# Shaping a nanobody against a DUF2249 domain

A methionine, with its flexible, oily side chain, sits just after a proline in a helix of our target, a DUF2249 domain-containing protein from Mycobacteriaceae. Nearby lie an arginine and an acid-rich stretch of loop and strand. The binder is a nanobody of 126 residues.

Target sequence: MFMTLFDDPHAIDDTDEFDVRQIPKSQRHPMIFARFDALAAGESFVLVNSHDPIHLREEFARDRPGAYEWRYLEGSQSDRLWRIRIVRITEGDLLGLL

Starting nanobody: QVQLVESGGGLVQAGGSLRLSCAASGNIGSLRFMGWYRQTPGSQRELVATIFVDDGRLAGNTNYVDSVKGRFTISGDNAKNTVYLQMSSLKPEDTAVYYCNLLRLGGRGIYNYNYWGQGTQVTVSS

This is the structural model for those sequences.
């Protein structure tokens, strides 16, 4: 079994966290997509949310197919803390990962 | 350590236009959302428009609440750290206090800082 920093649920990444818990719910998804669309290829941010953002994940699969990587870093319903690294794979590119 | 100075509100007849400005100063970071919320008495603040600002890029993504799409335009002047809300085809239901907002990014989640201006009244008479 191969484990990387991105597979470690307790890994803490740098200063690129985007905590949406204080943003009105109706505006979270548009702002998350705005943050994602500003990434260059290979860049990423960490979404911080109070619940597992299953519907957001479905939107990414529908609206940005092949353009991103979705990696759970931390998820706890009891602590109401979910951290997901979202990576822009390549600019408008479905060809490669990493 | 962040100050937001709003201007441009006032009284206007329905169908008219206003332009709001918000100048930001202090430690605003290199990555931020800026935008406008509005509030009427007895209601929660409603997001009106946001723009994502990245100092390394000129144009940011914009978002609008459905009720203002096609009538309001948010834009920025990064040289002045200022955002504008051009409001056209104003309706009486646009009457509210409009607040500039800055959400500073680029830290850990505990360092997302949310700053508010003092508010500027927009009143649209029929």

Every structure and outcome here is a model's prediction, untested by experiment. Residues are numbered sequentially along each chain, without an antibody numbering scheme, and CDR1, CDR2 and CDR3 are the nanobody's variable loops. Each round makes one substitution in the working design, the best so far. We begin with a nanobody that cannot be placed on the target with confidence.

## 1. Thr50→Phe

Q: What happens when a small polar residue in CDR2 becomes aromatic?

A: With Thr50→Phe, the modelled interface improves. There was no reliable pose before, and now Phe50 lies against Pro30, Met31 and Ala34 of the target helix. These form a nonpolar patch, which a broad ring probably covers better than threonine can. Phe50 enters the working design.

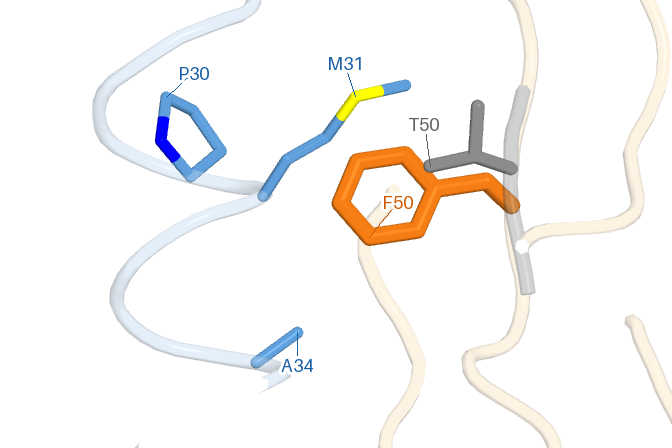
Thr50→Phe beside Pro30, Met31 and Ala34, with the old side chain in gray, the new one in orange and target residues in blue. These views use one predicted model apiece and draw its polar contacts as dashes; the text goes by what most predictions agree on, which may be fewer bonds.

## 2. Arg57→Ser

Q: Can a short serine stand in for this CDR2 arginine?

A: Arg57→Ser is expected to give a weaker binder. Arginine forms a salt bridge with the target's Glu43 and a hydrogen bond to the backbone of Ala38, whereas serine makes no lasting contact, presumably lacking the reach and charge. The binder's Asn61 also loses touch with target Asp37. We keep Arg57.

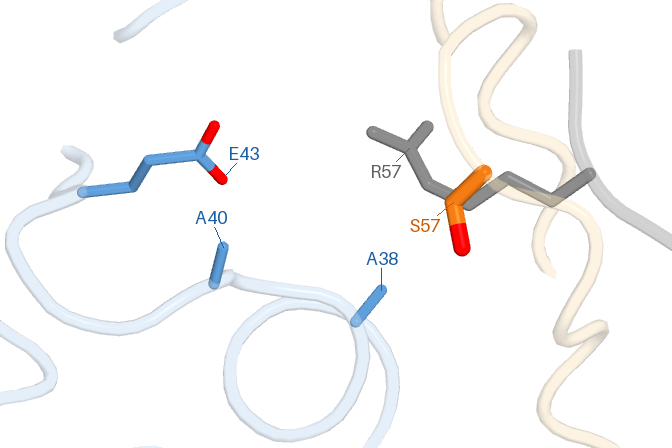
Arg57→Ser with the target's Ala38, Ala40 and Glu43.

## 3. Asn112→Gln

Q: What does lengthening an amide side chain by one carbon do in CDR3?

A: Predicted binding is much stronger with Asn112→Gln. Both residues hydrogen-bond to the backbone of the target's Asp19, but glutamine also rests against that residue. The extra methylene seems to allow a closer fit while preserving the bond. Gln112 is carried forward.

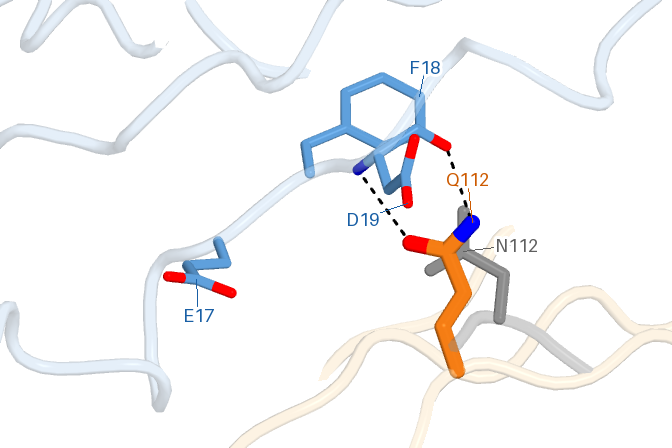
Asn112→Gln near the target's Glu17, Phe18 and Asp19.

## 4. Gly107→Ala

Q: How does CDR3 respond to an added methyl group?

A: The modelled interface deteriorates sharply with Gly107→Ala. Glycine only grazes the target's Asp14 and Thr15; alanine holds no steady contact, and the nanobody changes position. Such faint contacts hardly explain the loss, so the loop may need a backbone shape that glycine adopts more easily. Gly107 stays.

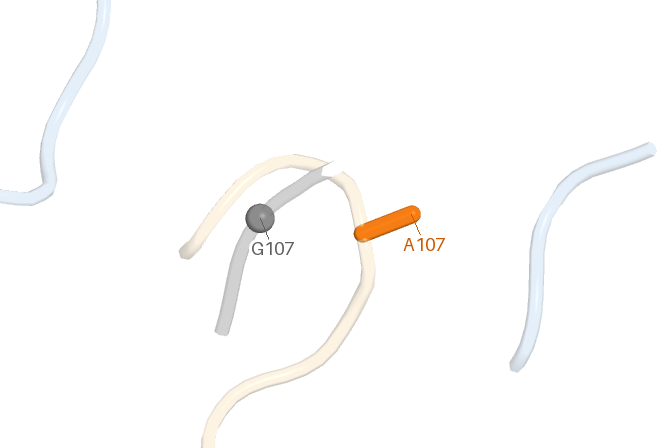
Gly107→Ala with the old binder laid onto the new pose, where no target residue is near enough to draw.

## 5. Gly106→Tyr

Q: And if the neighbouring glycine takes on a large ring?

A: Gly106→Tyr is expected to make a far weaker binder. Glycine skims the target from Asp14 to Glu17, while tyrosine finds no stable partner. The pose moves, and a new contact between the binder's Phe52 and target Ala34 does not compensate. The ring may be too bulky where the loop passes the target. We retain Gly106.

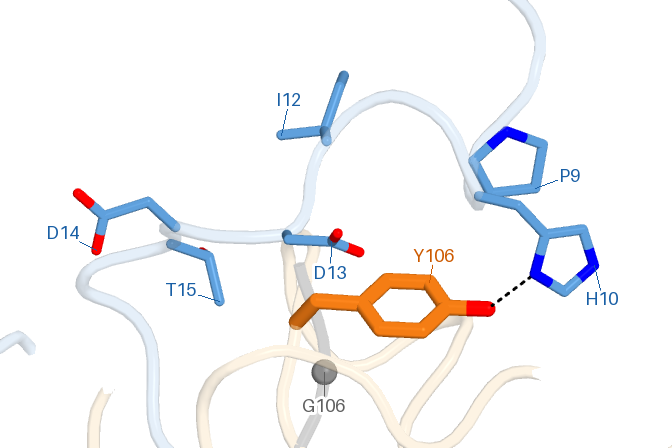
Gly106→Tyr with the target's Pro9, His10 and Ile12 through Thr15.

## 6. Phe50→Leu

Q: How does an aliphatic side chain compare with the ring at this CDR2 position?

A: With Phe50→Leu, predicted binding is much weaker. Phenylalanine covers the target's Pro30, Met31 and Ala34, but leucine, like the original threonine, yields no dependable pose. Being nonpolar appears insufficient, and the ring's size or flatness probably matters. Phe50 remains.

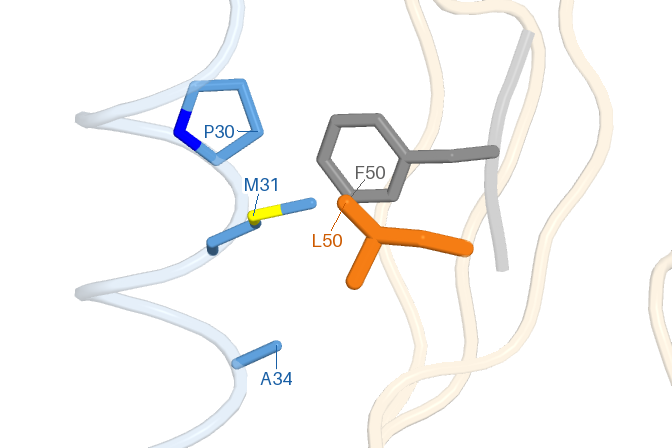
Phe50→Leu beside the target's Pro30, Met31 and Ala34.

## 7. Arg108→Asn

Q: What follows when a long, positive CDR3 residue becomes short and neutral?

A: Arg108→Asn makes the modelled interface deteriorate badly. Arginine merely brushes the target's Leu5 and Thr15, yet with asparagine the nanobody can no longer be placed confidently. The contacts do not account for this, though attraction to the nearby acidic stretch is one possibility. Arg108 is kept.

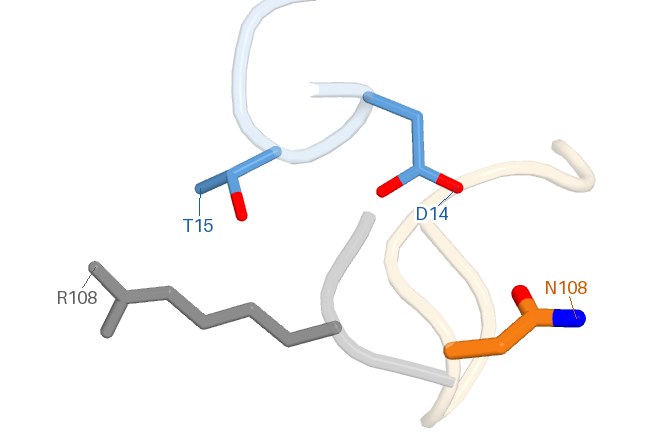
Arg108→Asn near target Asp14 and Thr15, with the variant laid onto the earlier design's pose.

## 8. Leu31→Lys

Q: What comes of putting a positive charge into CDR1?

A: Leu31→Lys is expected to give a stronger binder. Leucine scarcely reaches the target's Arg35, whereas lysine lies against it. This brings like charges together, and the binder's Asn61 loses a hydrogen bond to the backbone of target Ala34. The closer side-chain fit apparently outweighs both costs, and Lys31 joins the working design.

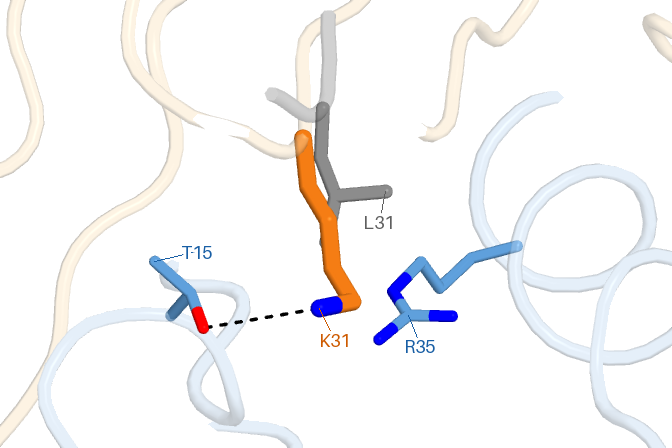
Leu31→Lys with the target's Thr15 and Arg35.

## 9. Phe33→Ile

Q: Can a branched hydrophobic residue replace this CDR1 ring?

A: Predicted binding becomes far weaker with Phe33→Ile. Both side chains touch the target's Phe18 and Met31, but the pose shifts. Since the partners are unchanged, they alone cannot explain the result. The larger, flatter ring may fill the space in a way that steadies the nanobody. Phe33 stays.

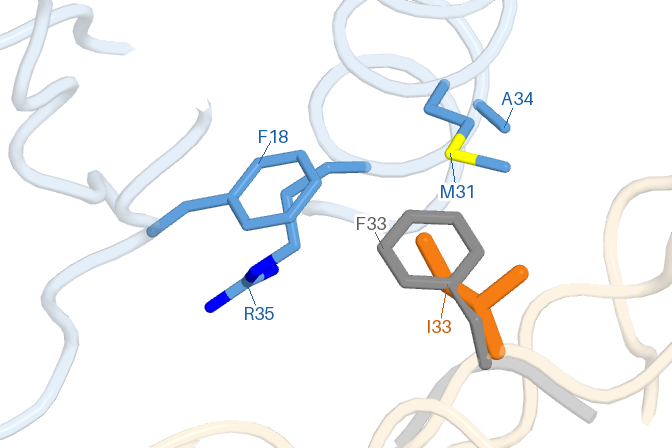
Phe33→Ile among the target's Phe18, Met31, Ala34 and Arg35.

## 10. Leu105→Glu

Q: How does an acid fare in place of a CDR3 leucine?

A: The modelled interface deteriorates greatly with Leu105→Glu. Leucine leans on the target's Phe18. Glutamate gives that up, touches Glu17 and Arg35, and forms a salt bridge with the latter, but it also approaches the negative Asp16. Meanwhile, the binder's Phe33 gains contact with Arg35 and Lys31 loses it. The salt bridge seems poor compensation for repulsion and a lost nonpolar contact. We keep Leu105.

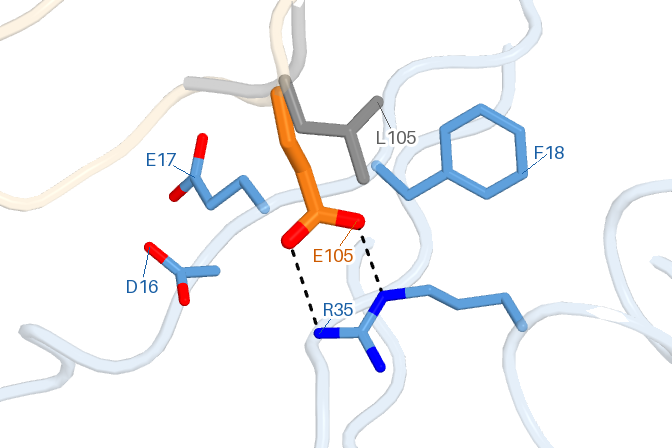
Leu105→Glu with the target's Asp16, Glu17, Phe18 and Arg35.

## 11. Leu105→Ile

Q: What about leucine's isomer at the same position?

A: Leu105→Ile is expected to yield a weaker binder. Isoleucine still meets the target's Phe18, the binder's Leu103 now reaches target Ile23, and the charge of Lys31 is no longer close to Arg35. Nothing there obviously explains the decline; branching nearer the backbone may fit less well. Leu105 remains.

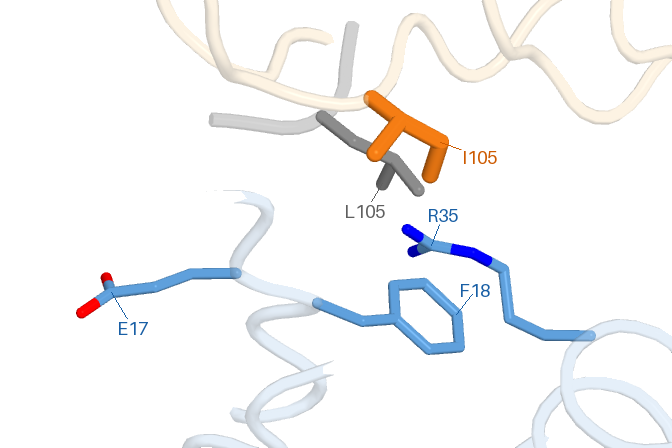
Leu105→Ile with the target's Glu17, Phe18 and Arg35.

## 12. Lys31→His

Q: What changes when the CDR1 lysine becomes a mostly neutral ring?

A: Predicted binding is about the same with Lys31→His. Histidine keeps the contact with the target's Arg35 without the pairing of like charges. Set beside leucine, which hardly touches Arg35, this suggests that contact matters more here than charge. The working design retains Lys31.

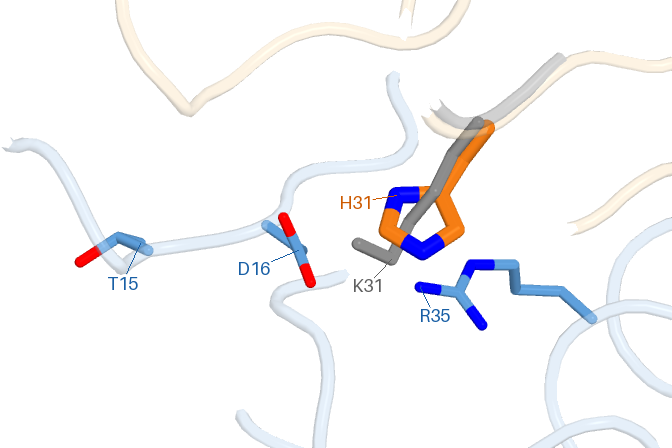
Lys31→His near the target's Thr15, Asp16 and Arg35.

## 13. Gln112→Lys

Q: How does an amine compare with the amide at this CDR3 position?

A: With Gln112→Lys, the modelled interface deteriorates severely. Glutamine touches the target's Asp19 and bonds to its backbone, while lysine settles on nothing, although the binder's Leu103 picks up target Ile23. A positive charge might seem suited to an aspartate, but the bond here is to backbone, and amide geometry probably serves it better. Gln112 stays.

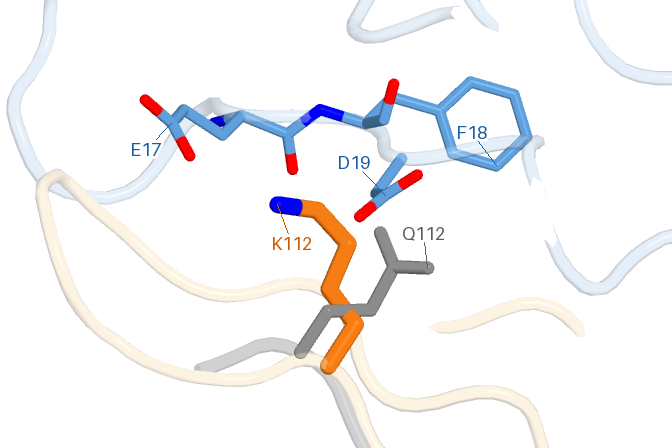
Gln112→Lys near the target's Glu17, Phe18 and Asp19.

## 14. Phe33→Glu

Q: What if the CDR1 phenylalanine becomes an acid?

A: Phe33→Glu is expected to produce a much weaker binder. The ring sits against the target's Phe18 and Met31, whereas glutamate leaves no trustworthy pose. Besides removing the ring, this would put a charge against nonpolar residues, which is likely costly. We retain Phe33.

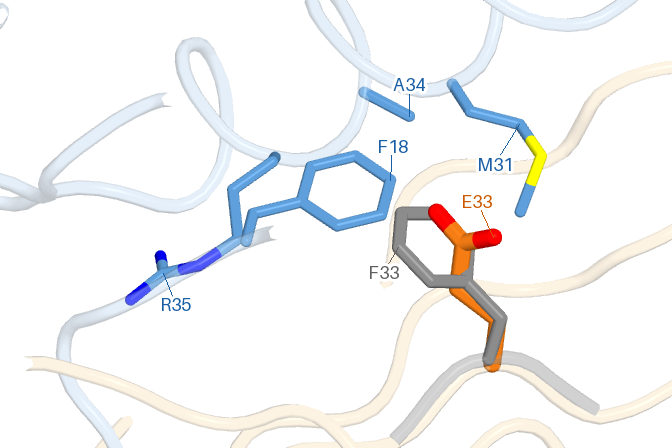
Phe33→Glu with target Phe18, Met31, Ala34 and Arg35, the variant laid onto the earlier design's pose.

## 15. Gln112→Leu

Q: How does a nonpolar side chain of similar size do in place of the CDR3 glutamine?

A: Predicted binding is weaker with Gln112→Leu. Leucine's side chain cannot form hydrogen bonds, and it exchanges the hold on target Asp19 for a glancing touch of Gln22. The pose shifts, and the binder's Leu103 meets target Ile23. Losing the backbone bond is a plausible cause. Gln112 is kept.

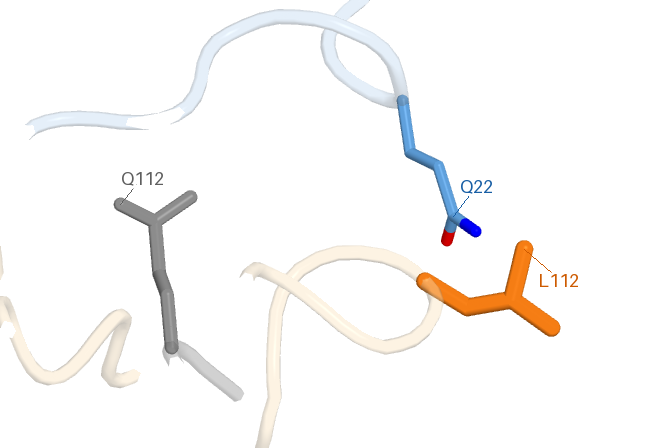
Gln112→Leu near target Gln22, with the old binder laid onto the new pose.

## 16. Gln112→Tyr

Q: And a ring that carries a hydroxyl group?

A: Gln112→Tyr causes the modelled interface to deteriorate markedly. Tyrosine spreads over the target's Asp19, Gln22 and Ile23 and hydrogen-bonds to the backbone of Gln22, but glutamine's bond to Asp19 is gone. Lysine and leucine lose it too, suggesting that this particular bond counts for more than broad contact. Gln112 remains.

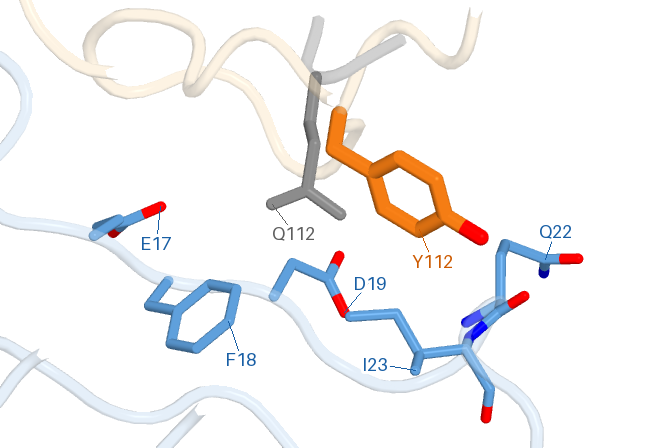
Gln112→Tyr with the target's Glu17, Phe18, Asp19, Gln22 and Ile23.

## 17. Phe33→Val

Q: What does a compact hydrophobic residue do in place of the CDR1 ring?

A: With Phe33→Val, predicted binding is far weaker. Valine still touches the target's Met31 but loses Phe18, and the nanobody moves. Its Lys31 leaves Arg35, and its framework Tyr37 loses both contact and hydrogen bond with target Gln27. New contacts from binder Leu103 to Ile23 and Leu105 to Arg35 do not make up for this. As with isoleucine, the missing ring seems to unsettle the pose. Phe33 stays.

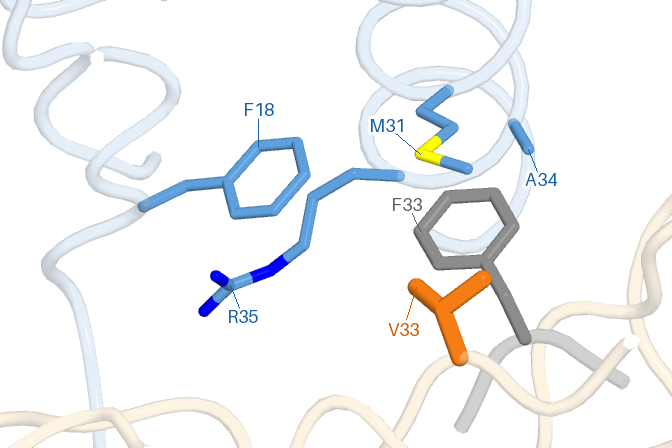
Phe33→Val among the target's Phe18, Met31, Ala34 and Arg35.

## The best design

The best design combines Thr50→Phe, Asn112→Gln and Leu31→Lys. It has a confidently modelled interface and is expected to be a far stronger binder than the starting nanobody.

Final nanobody: QVQLVESGGGLVQAGGSLRLSCAASGNIGSKRFMGWYRQTPGSQRELVAFIFVDDGRLAGNTNYVDSVKGRFTISGDNAKNTVYLQMSSLKPEDTAVYYCNLLRLGGRGIYQYNYWGQGTQVTVSS

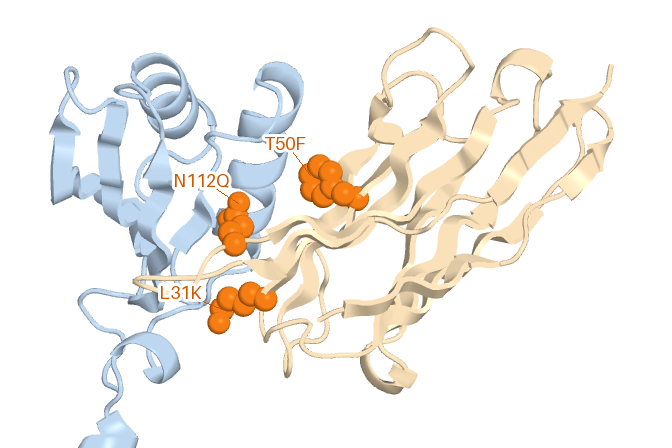
The whole final complex, with the target in pale blue, the binder in pale orange and the side chains that differ from the start as orange spheres.

## What this target wants from a binder

The predictions favor aromatic rings on the nonpolar surface around the target's Met31. The binder's Phe50 covers Pro30, Met31 and Ala34, and its Phe33 bridges Met31 and Phe18. Every smaller residue tried at either position fares worse. Leu105 also meets Phe18 and is preferred to isoleucine or glutamate.

Around this core, they favor well-placed polar side chains: glutamine at binder position 112 for the backbone of Asp19, and arginine at 57 for Glu43 and the backbone of Ala38. At position 31, lysine and histidine serve about equally against the target's Arg35. In CDR3, the predictions support keeping Arg108, Gly107 and Gly106, whose backbone hydrogen-bonds to that of target Glu17 in the final model.

Other contacts come from binder residues that are never substituted, so their preferences are unknown. Phe52 lies against Arg35 and Ala38. In the framework, Tyr37 and Leu47 meet Gln27, with Tyr37 forming a hydrogen bond, while Asn61 touches Ala34 and Asp37 and bonds to the backbone of Ala38.

The predictions argue against shrinking the rings at 33 and 50, placing acids at 33 or 105, enlarging the glycines at 106 and 107, shortening the arginines at 57 and 108, or trading the Asp19 backbone bond for wider contact.